Side-chain replacements in a minibinder against ribosomal protein uL13

Target, large ribosomal subunit protein uL13 from Candidatus Peregrinibacteria: MKTSTPAQAPMWVIIDARGQSLGRVATKVAMVLRGKHRPTFSPQSLCGDQVIIINAADISIPPGKFRRKEYIRHTGYPGNLRRTPLRAAFEKSPTWVMEHAVKGMLPANRLRPRLMQRLHVFRGSDHPHAAQKPVPLPIPSRSL

Starting binder, 64 residues: QEEIERQIRYAIVEDAAEDGEEGLKDLVRFLHEGGDMPKMREAFIEVRGEELYEKYLKEVEAEQ

The predicted pose of the binder on its target:
Amino acid sequence: MKTSTPAQAPMWVIIDARGQSLGRVATKVAMVLRGKHRPTFSPQSLCGDQVIIINAADISIPPGKFRRKEYIRHTGYPGNLRRTPLRAAFEKSPTWVMEHAVKGMLPANRLRPRLMQRLHVFRGSDHPHAAQKPVPLPIPSRSL
Amino acid sequence: QEEIERQIRYAIVEDAAEDGEEGLKDLVRFLHEGGDMPKMREAFIEVRGEELYEKYLKEVEAEQ
């Protein structure tokens, strides 16, 4: 399994966000979009890889912003910090939150819009890219 | 909308902190190698402090 040219072998990867933290997913996705995830990475070449994120609605957001289980147990009071603008935005559009997290992990230059076009975020597990045969890419925990 | 994006950046720093010093240092390494990401750098500093950012930046620079 090999390509004729290293710069001409983009692939599709799929990342399951279920139960993962926002930051870990966004960082990993940004690495893939920039091409650093490949063993044969060439900094002189555009990677071109496409990234699918599924189950964005099931992502975990760290304590202090919101953590629904912990909030319900400890507060129940709607005026607390548990109802932050981030939580409201996540409830409205988990895909928007994920997209902007990835965007924030990419350099603010003219390439960023091109990299963002290679990102495909879905709130559930359904996506229209089965024909591209995306390769699952796990998100390793730093503590594991 | 800008406040929401700021809170997203804070969450990224807090996620890195859950992996301890190594997680925070990895974030600084990512930012250093990633080019122009001033808002994410600012978020790190706002959450964890400039002294810690500079410490990890010096450590990352010494790796190369």

The site combines nonpolar surface with basic side chains. Helix 1 of the binder lays I4, I8 and I12 along a target surface that includes P85, L86, W96, V97, A101 and M105, while binder D15 hydrogen-bonds to the backbone of target L22 and G23. Binder F30, M37 and M40 gather around target M105, and binder D19, D26 and E33 form salt bridges with target R24, R142 and K36, respectively. All structures and effects described here come from computation, and none has been measured experimentally. Each variant is compared with the parent sequence, meaning the best design up to that point.

(1) I12S ranks far worse than the starting binder. In helix 1, I12 fills the space among target G23, A101 and M105. Serine still touches M105 and hydrogen-bonds to the backbone of target G104, but it loses the other contacts, and the binder adopts a different pose. A small polar group apparently cannot substitute for nonpolar bulk here.

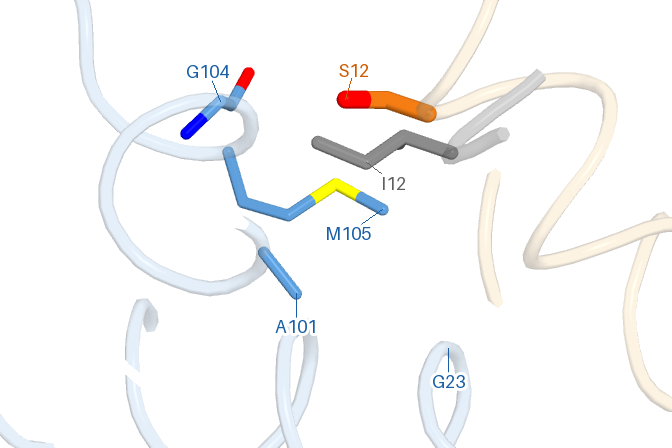
I12S beside target G23, A101, G104 and M105, with the old side chain in gray, the new one in orange and target residues in blue. In every panel, a dashed line is a polar contact in that particular model; the discussion ignores those that don't recur across predictions.

(2) With I8V/E14R, predicted affinity is lower. Binder I8 contacts target L86, V97, H100 and A101, whereas the shorter valine reaches only A101. Further along helix 1, R14 keeps the glutamate's contact with target P62 and adds F66. The lost packing at position 8 is a likely cause, although the added positive charge may also suit this basic target poorly.

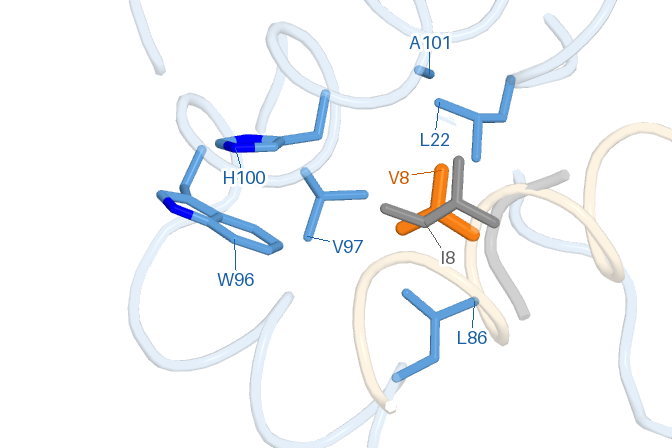
I8V with target L22, L86, W96, V97, H100 and A101.

(3) D15Q leaves the ranking essentially unchanged. Glutamine gives up the aspartate's hydrogen bonds to the backbone of target L22 and G23, but forms one to S21 and stays against P62. Binder D19 also gains contact with target S143. These exchanges seem to balance, suggesting that position 15 does not require a charge.

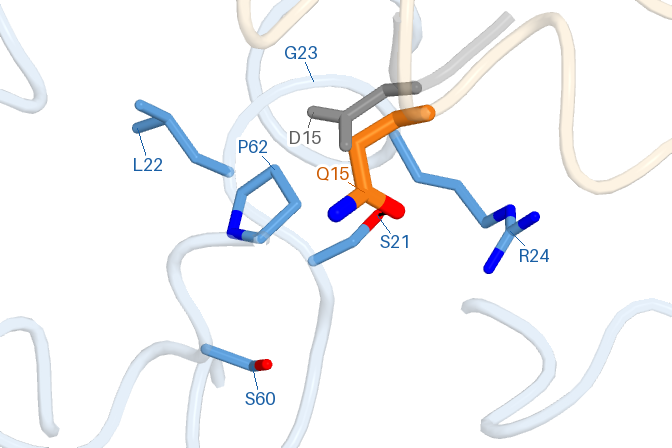
D15Q with target S21, L22, G23, R24, S60 and P62.

(4) Q7L is predicted to be helpful. Both side chains lie against target P85 and L86, and leucine forgoes the glutamine's hydrogen bond to the L86 backbone. A nonpolar side chain probably matches this patch better and costs less to withdraw from water. Q7L enters the parent sequence.

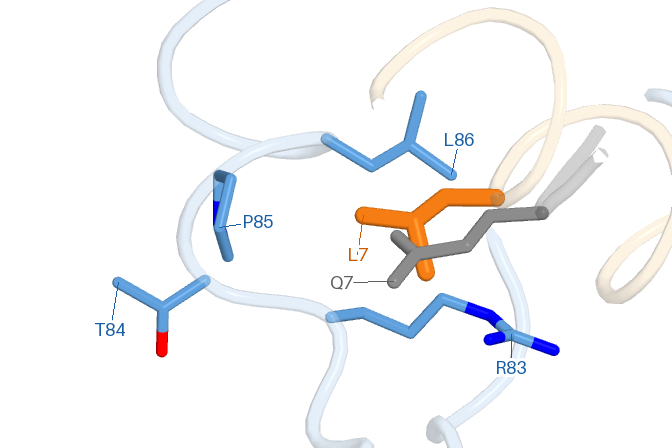
Q7L with target R83, T84, P85 and L86.

(5) D15E ranks about level with the parent sequence. Glutamate preserves the hydrogen bond to the backbone of target G23, adds one to S21 and lies against L22 and P62, while binder I8 loses contact with target H100. Like glutamine, it appears to find enough polar partners in this loop, and D15 is retained.

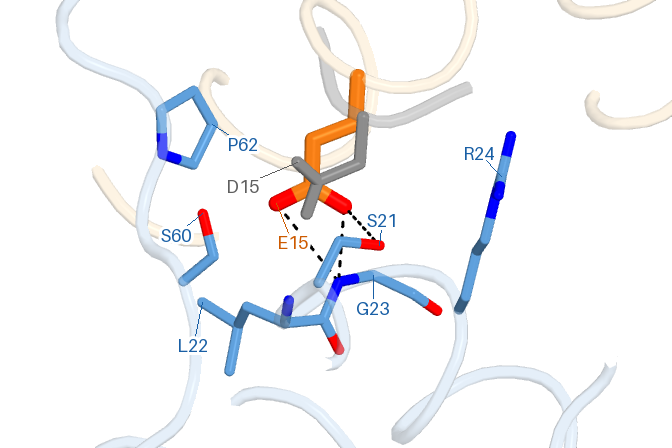
D15E with target S21, L22, G23, R24, S60 and P62.

(6) E33A is predicted to be harmless. It removes the salt bridge from binder helix 2 to target K36, leaving an alanine that only grazes R34 and K36. The pair may contribute little because water competes well for charges at the edge of an interface. With no gain, the replacement is not adopted.

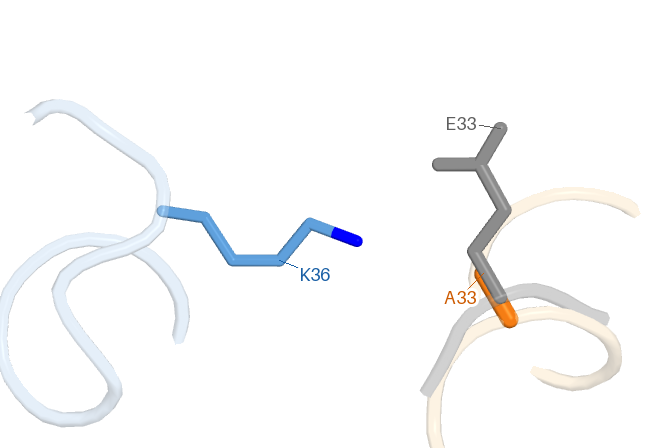
E33A with target K36.

(7) Predicted affinity is higher for F30Y/L31I. In helix 2, F30 rests on target T27, M31 and M105. Tyrosine keeps both methionine contacts and adds hydrogen bonds to target R34 and the M105 backbone. Binder position 31 has no stable contact with the target before or after. Elsewhere, binder E5 gains a salt bridge to target K103, while binder I4 and M37 lose contact with target A89 and L106, respectively. The tyrosine hydroxyl is the plausible source of the gain, though it is not tested alone. Both replacements are carried forward.

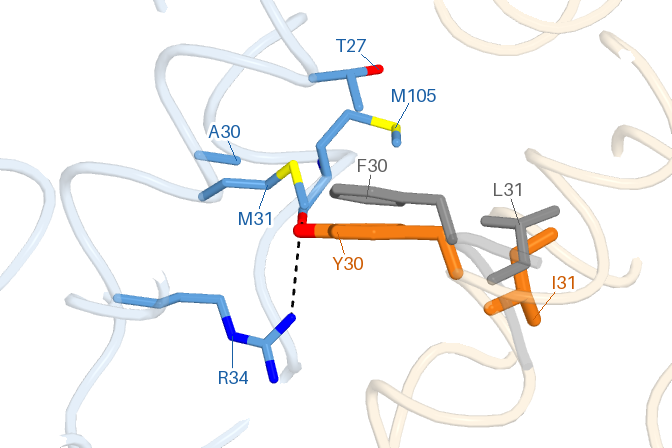
F30Y/L31I with target T27, A30, M31, R34 and M105.

(8) G34E/V47K makes no appreciable difference to the ranking. Binder G34 hardly reaches target R34 and P107, whereas glutamate forms salt bridges with R34 and K36. However, binder Y30 loses its hydrogen bond to R34, so the new pairing may merely displace an existing one. In helix 3, lysine gives up the valine's marginal contact with target Y71.

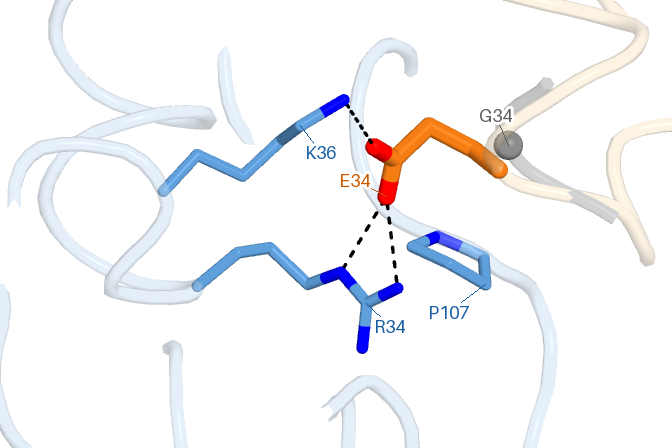
G34E with target R34, K36 and P107.

(9) D19E/L27E is predicted to be harmful. Binder E19 keeps the aspartate's salt bridge with target R24 and adds packing against it, and binder I8 gains contact with target L86. At position 27, a leucine that skims target M105 becomes a glutamate that skims T27 and M105. These contacts do not explain the decline. An unpaired charge beside the methionine, or poorer packing within the binder, may be responsible.

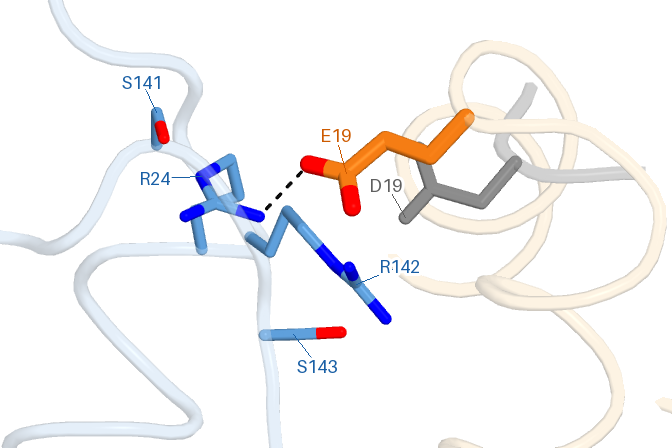
D19E with target R24, S141, R142 and S143.

(10) E46L/R48W ranks neither better nor worse. In helix 3, leucine exchanges the glutamate's contact with target T75 for a glancing one with F66. Tryptophan removes a positive charge near target R68 but finds no stable partner. Binder Q1, I4 and E14 gain contacts with target W96, A89 and G64, respectively, while binder E5 loses its salt bridge to target K103. The new nonpolar groups seem too loosely engaged to matter.

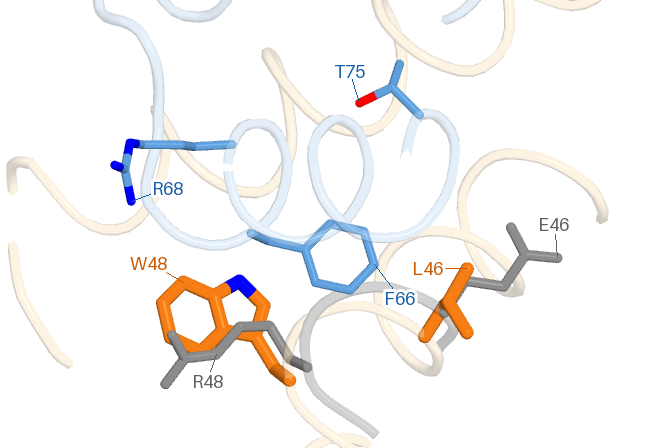
E46L/R48W with target F66, R68 and T75.

(11) For I8W/Y10L, predicted affinity is much lower. Tryptophan contacts target L86, V97 and H100 but loses the isoleucine's contact with A101. Binder E5 also parts from target H100, and binder Y30 loses its hydrogen bond to target R34. Neither residue at binder position 10 engages the target consistently, so the likelier cause is an indole too large for the space at position 8. Together with variant 2, this suggests a narrow size preference, although both variants carry a second replacement.

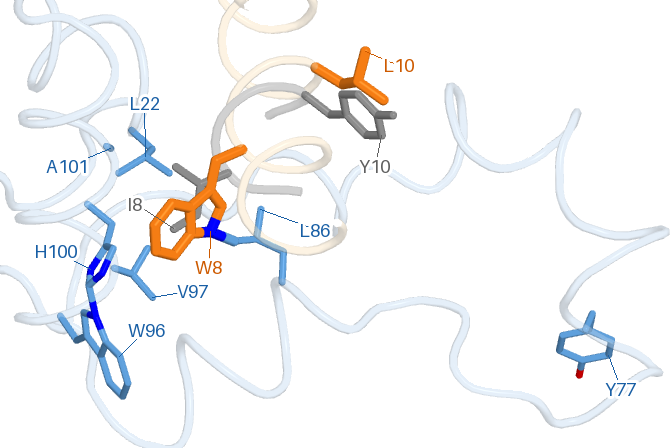
I8W/Y10L with target L22, Y77, L86, W96, V97, H100 and A101.

(12) E42Q is predicted to be neutral. This helix 3 position has no lasting contact with the target as either glutamate or glutamine, so little effect is expected from removing its charge. Binder I8 gains contact with target L86 without altering the ranking.

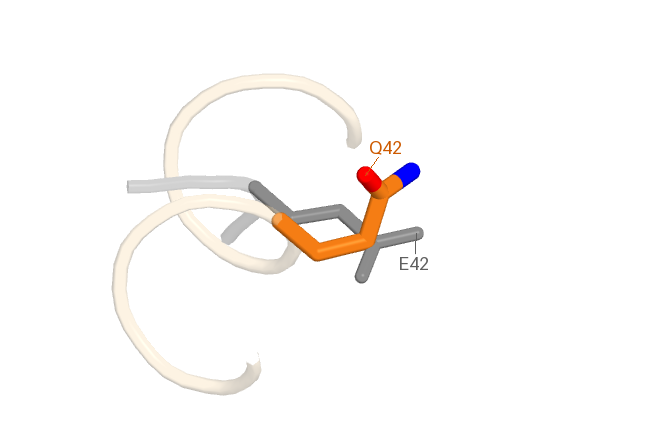
E42Q, with no target residue close enough to be drawn.

(13) E14D/E46D ranks on a par with the parent sequence. Shortening the two acidic side chains removes the contacts of binder position 14 with target F66 and position 46 with target T75, while binder I8 again picks up target L86. Neither lost contact appears important in this background.

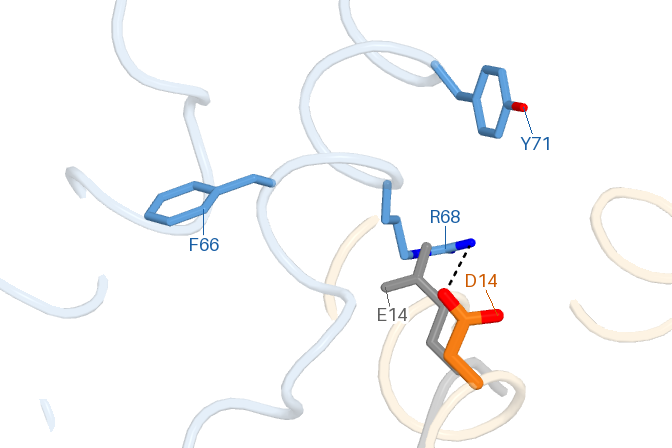
E14D with target F66, R68 and Y71.

(14) Predicted affinity stays about the same with E14F/R48I. Where binder E14 touches only target F66, phenylalanine reaches P62, F66, Y77 and L81. Isoleucine removes the charge near target R68 and brushes F66, Y71 and R73. The pose shifts, bringing binder I4 against target L86 and A89, and binder L7 against target T84. The wider contact yields no net gain, perhaps because the shift carries a cost.

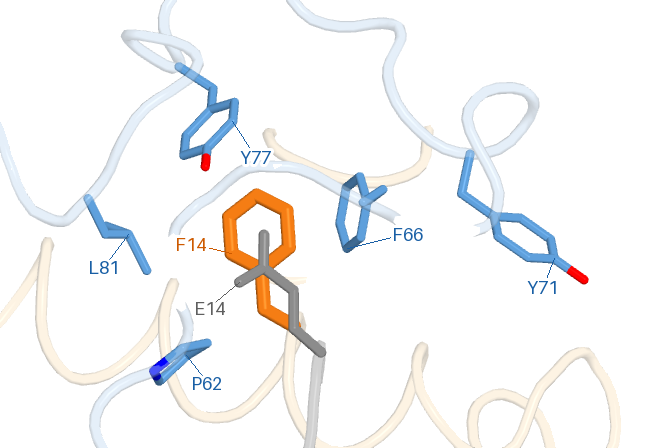
E14F with target P62, F66, Y71, Y77 and L81.

(15) L7F/E46D has no clear effect on the ranking. Binder L7 lies against target R82 and L86 in the parent sequence, and phenylalanine spreads over Y77, T84, P85 and L86. Binder position 46 moves from target T75 to H74. Binder I4 and I8 gain contact with target A89 and L86, respectively, but binder I12 loses target G23. Position 7 seems to accommodate a larger nonpolar group without benefiting from it.

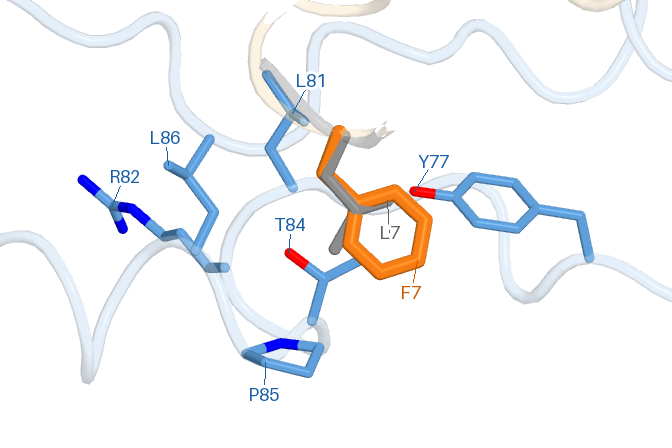
L7F with target Y77, L81, R82, T84, P85 and L86.

(16) Q1S/A11Q ranks better. The binder's first residue only grazes target W96 in either form. In helix 1, A11 scarcely reaches target L86, whereas glutamine packs against L22, F66 and L86 and hydrogen-bonds to R83. Binder I4 and L7 gain contact with target A89 and F66, respectively, and binder E14 hydrogen-bonds to the backbone of target R67, although binder E5 loses its hydrogen bond to target H100. Glutamine probably fills vacant space while satisfying its amide, but its effect is not separated from that of Q1S. Both replacements are kept.

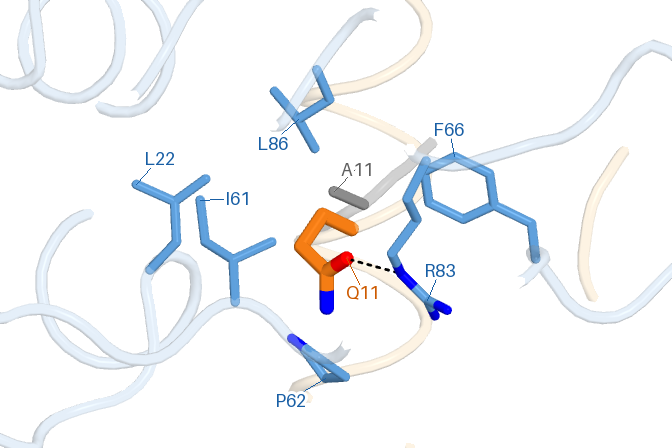
A11Q with target L22, I61, P62, F66, R83 and L86.

The best design overall carries Q1S/Q7L/A11Q/F30Y/L31I. It ranks far better than the starting binder, and its interface is predicted with confidence.

Final sequence: SEEIERLIRYQIVEDAAEDGEEGLKDLVRYIHEGGDMPKMREAFIEVRGEELYEKYLKEVEAEQ

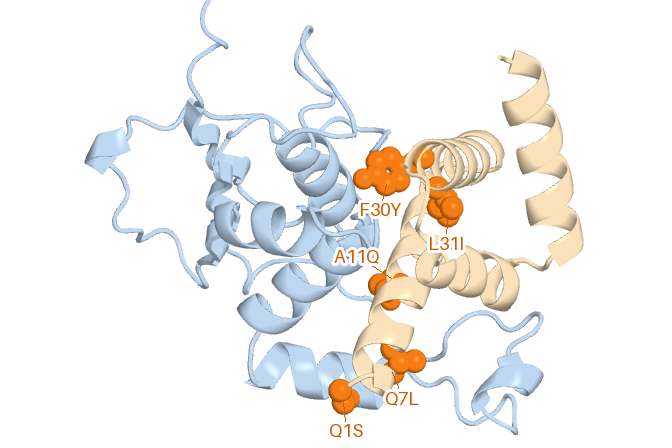
The final complex, with the target in pale blue, the binder in pale orange and side chains that differ from the start as orange spheres.

Against this target, the predictions favor a closely fitted nonpolar face on binder helix 1. That means isoleucine at position 12 against target A101 and M105, isoleucine at 8 against V97, H100 and A101, and leucine or a similar nonpolar residue at 7 against P85 and L86. Binder I4, M37 and M40 complete the modelled packing but are not varied. The better-ranked designs also use side chains that both pack and hydrogen-bond, namely glutamine at 11 toward target R83 and tyrosine at 30 toward target R34 and M105, though each arrives with another replacement. Position 15 accepts aspartate, glutamate or glutamine. Acidic binder residues complement the surrounding basic side chains, yet removing or adding salt bridges at positions 33 and 34 changes little, as do the variants involving helix 3. The predictions argue against a small polar residue at 12 and, less directly, against a smaller or much larger residue at 8 or a charge at 27.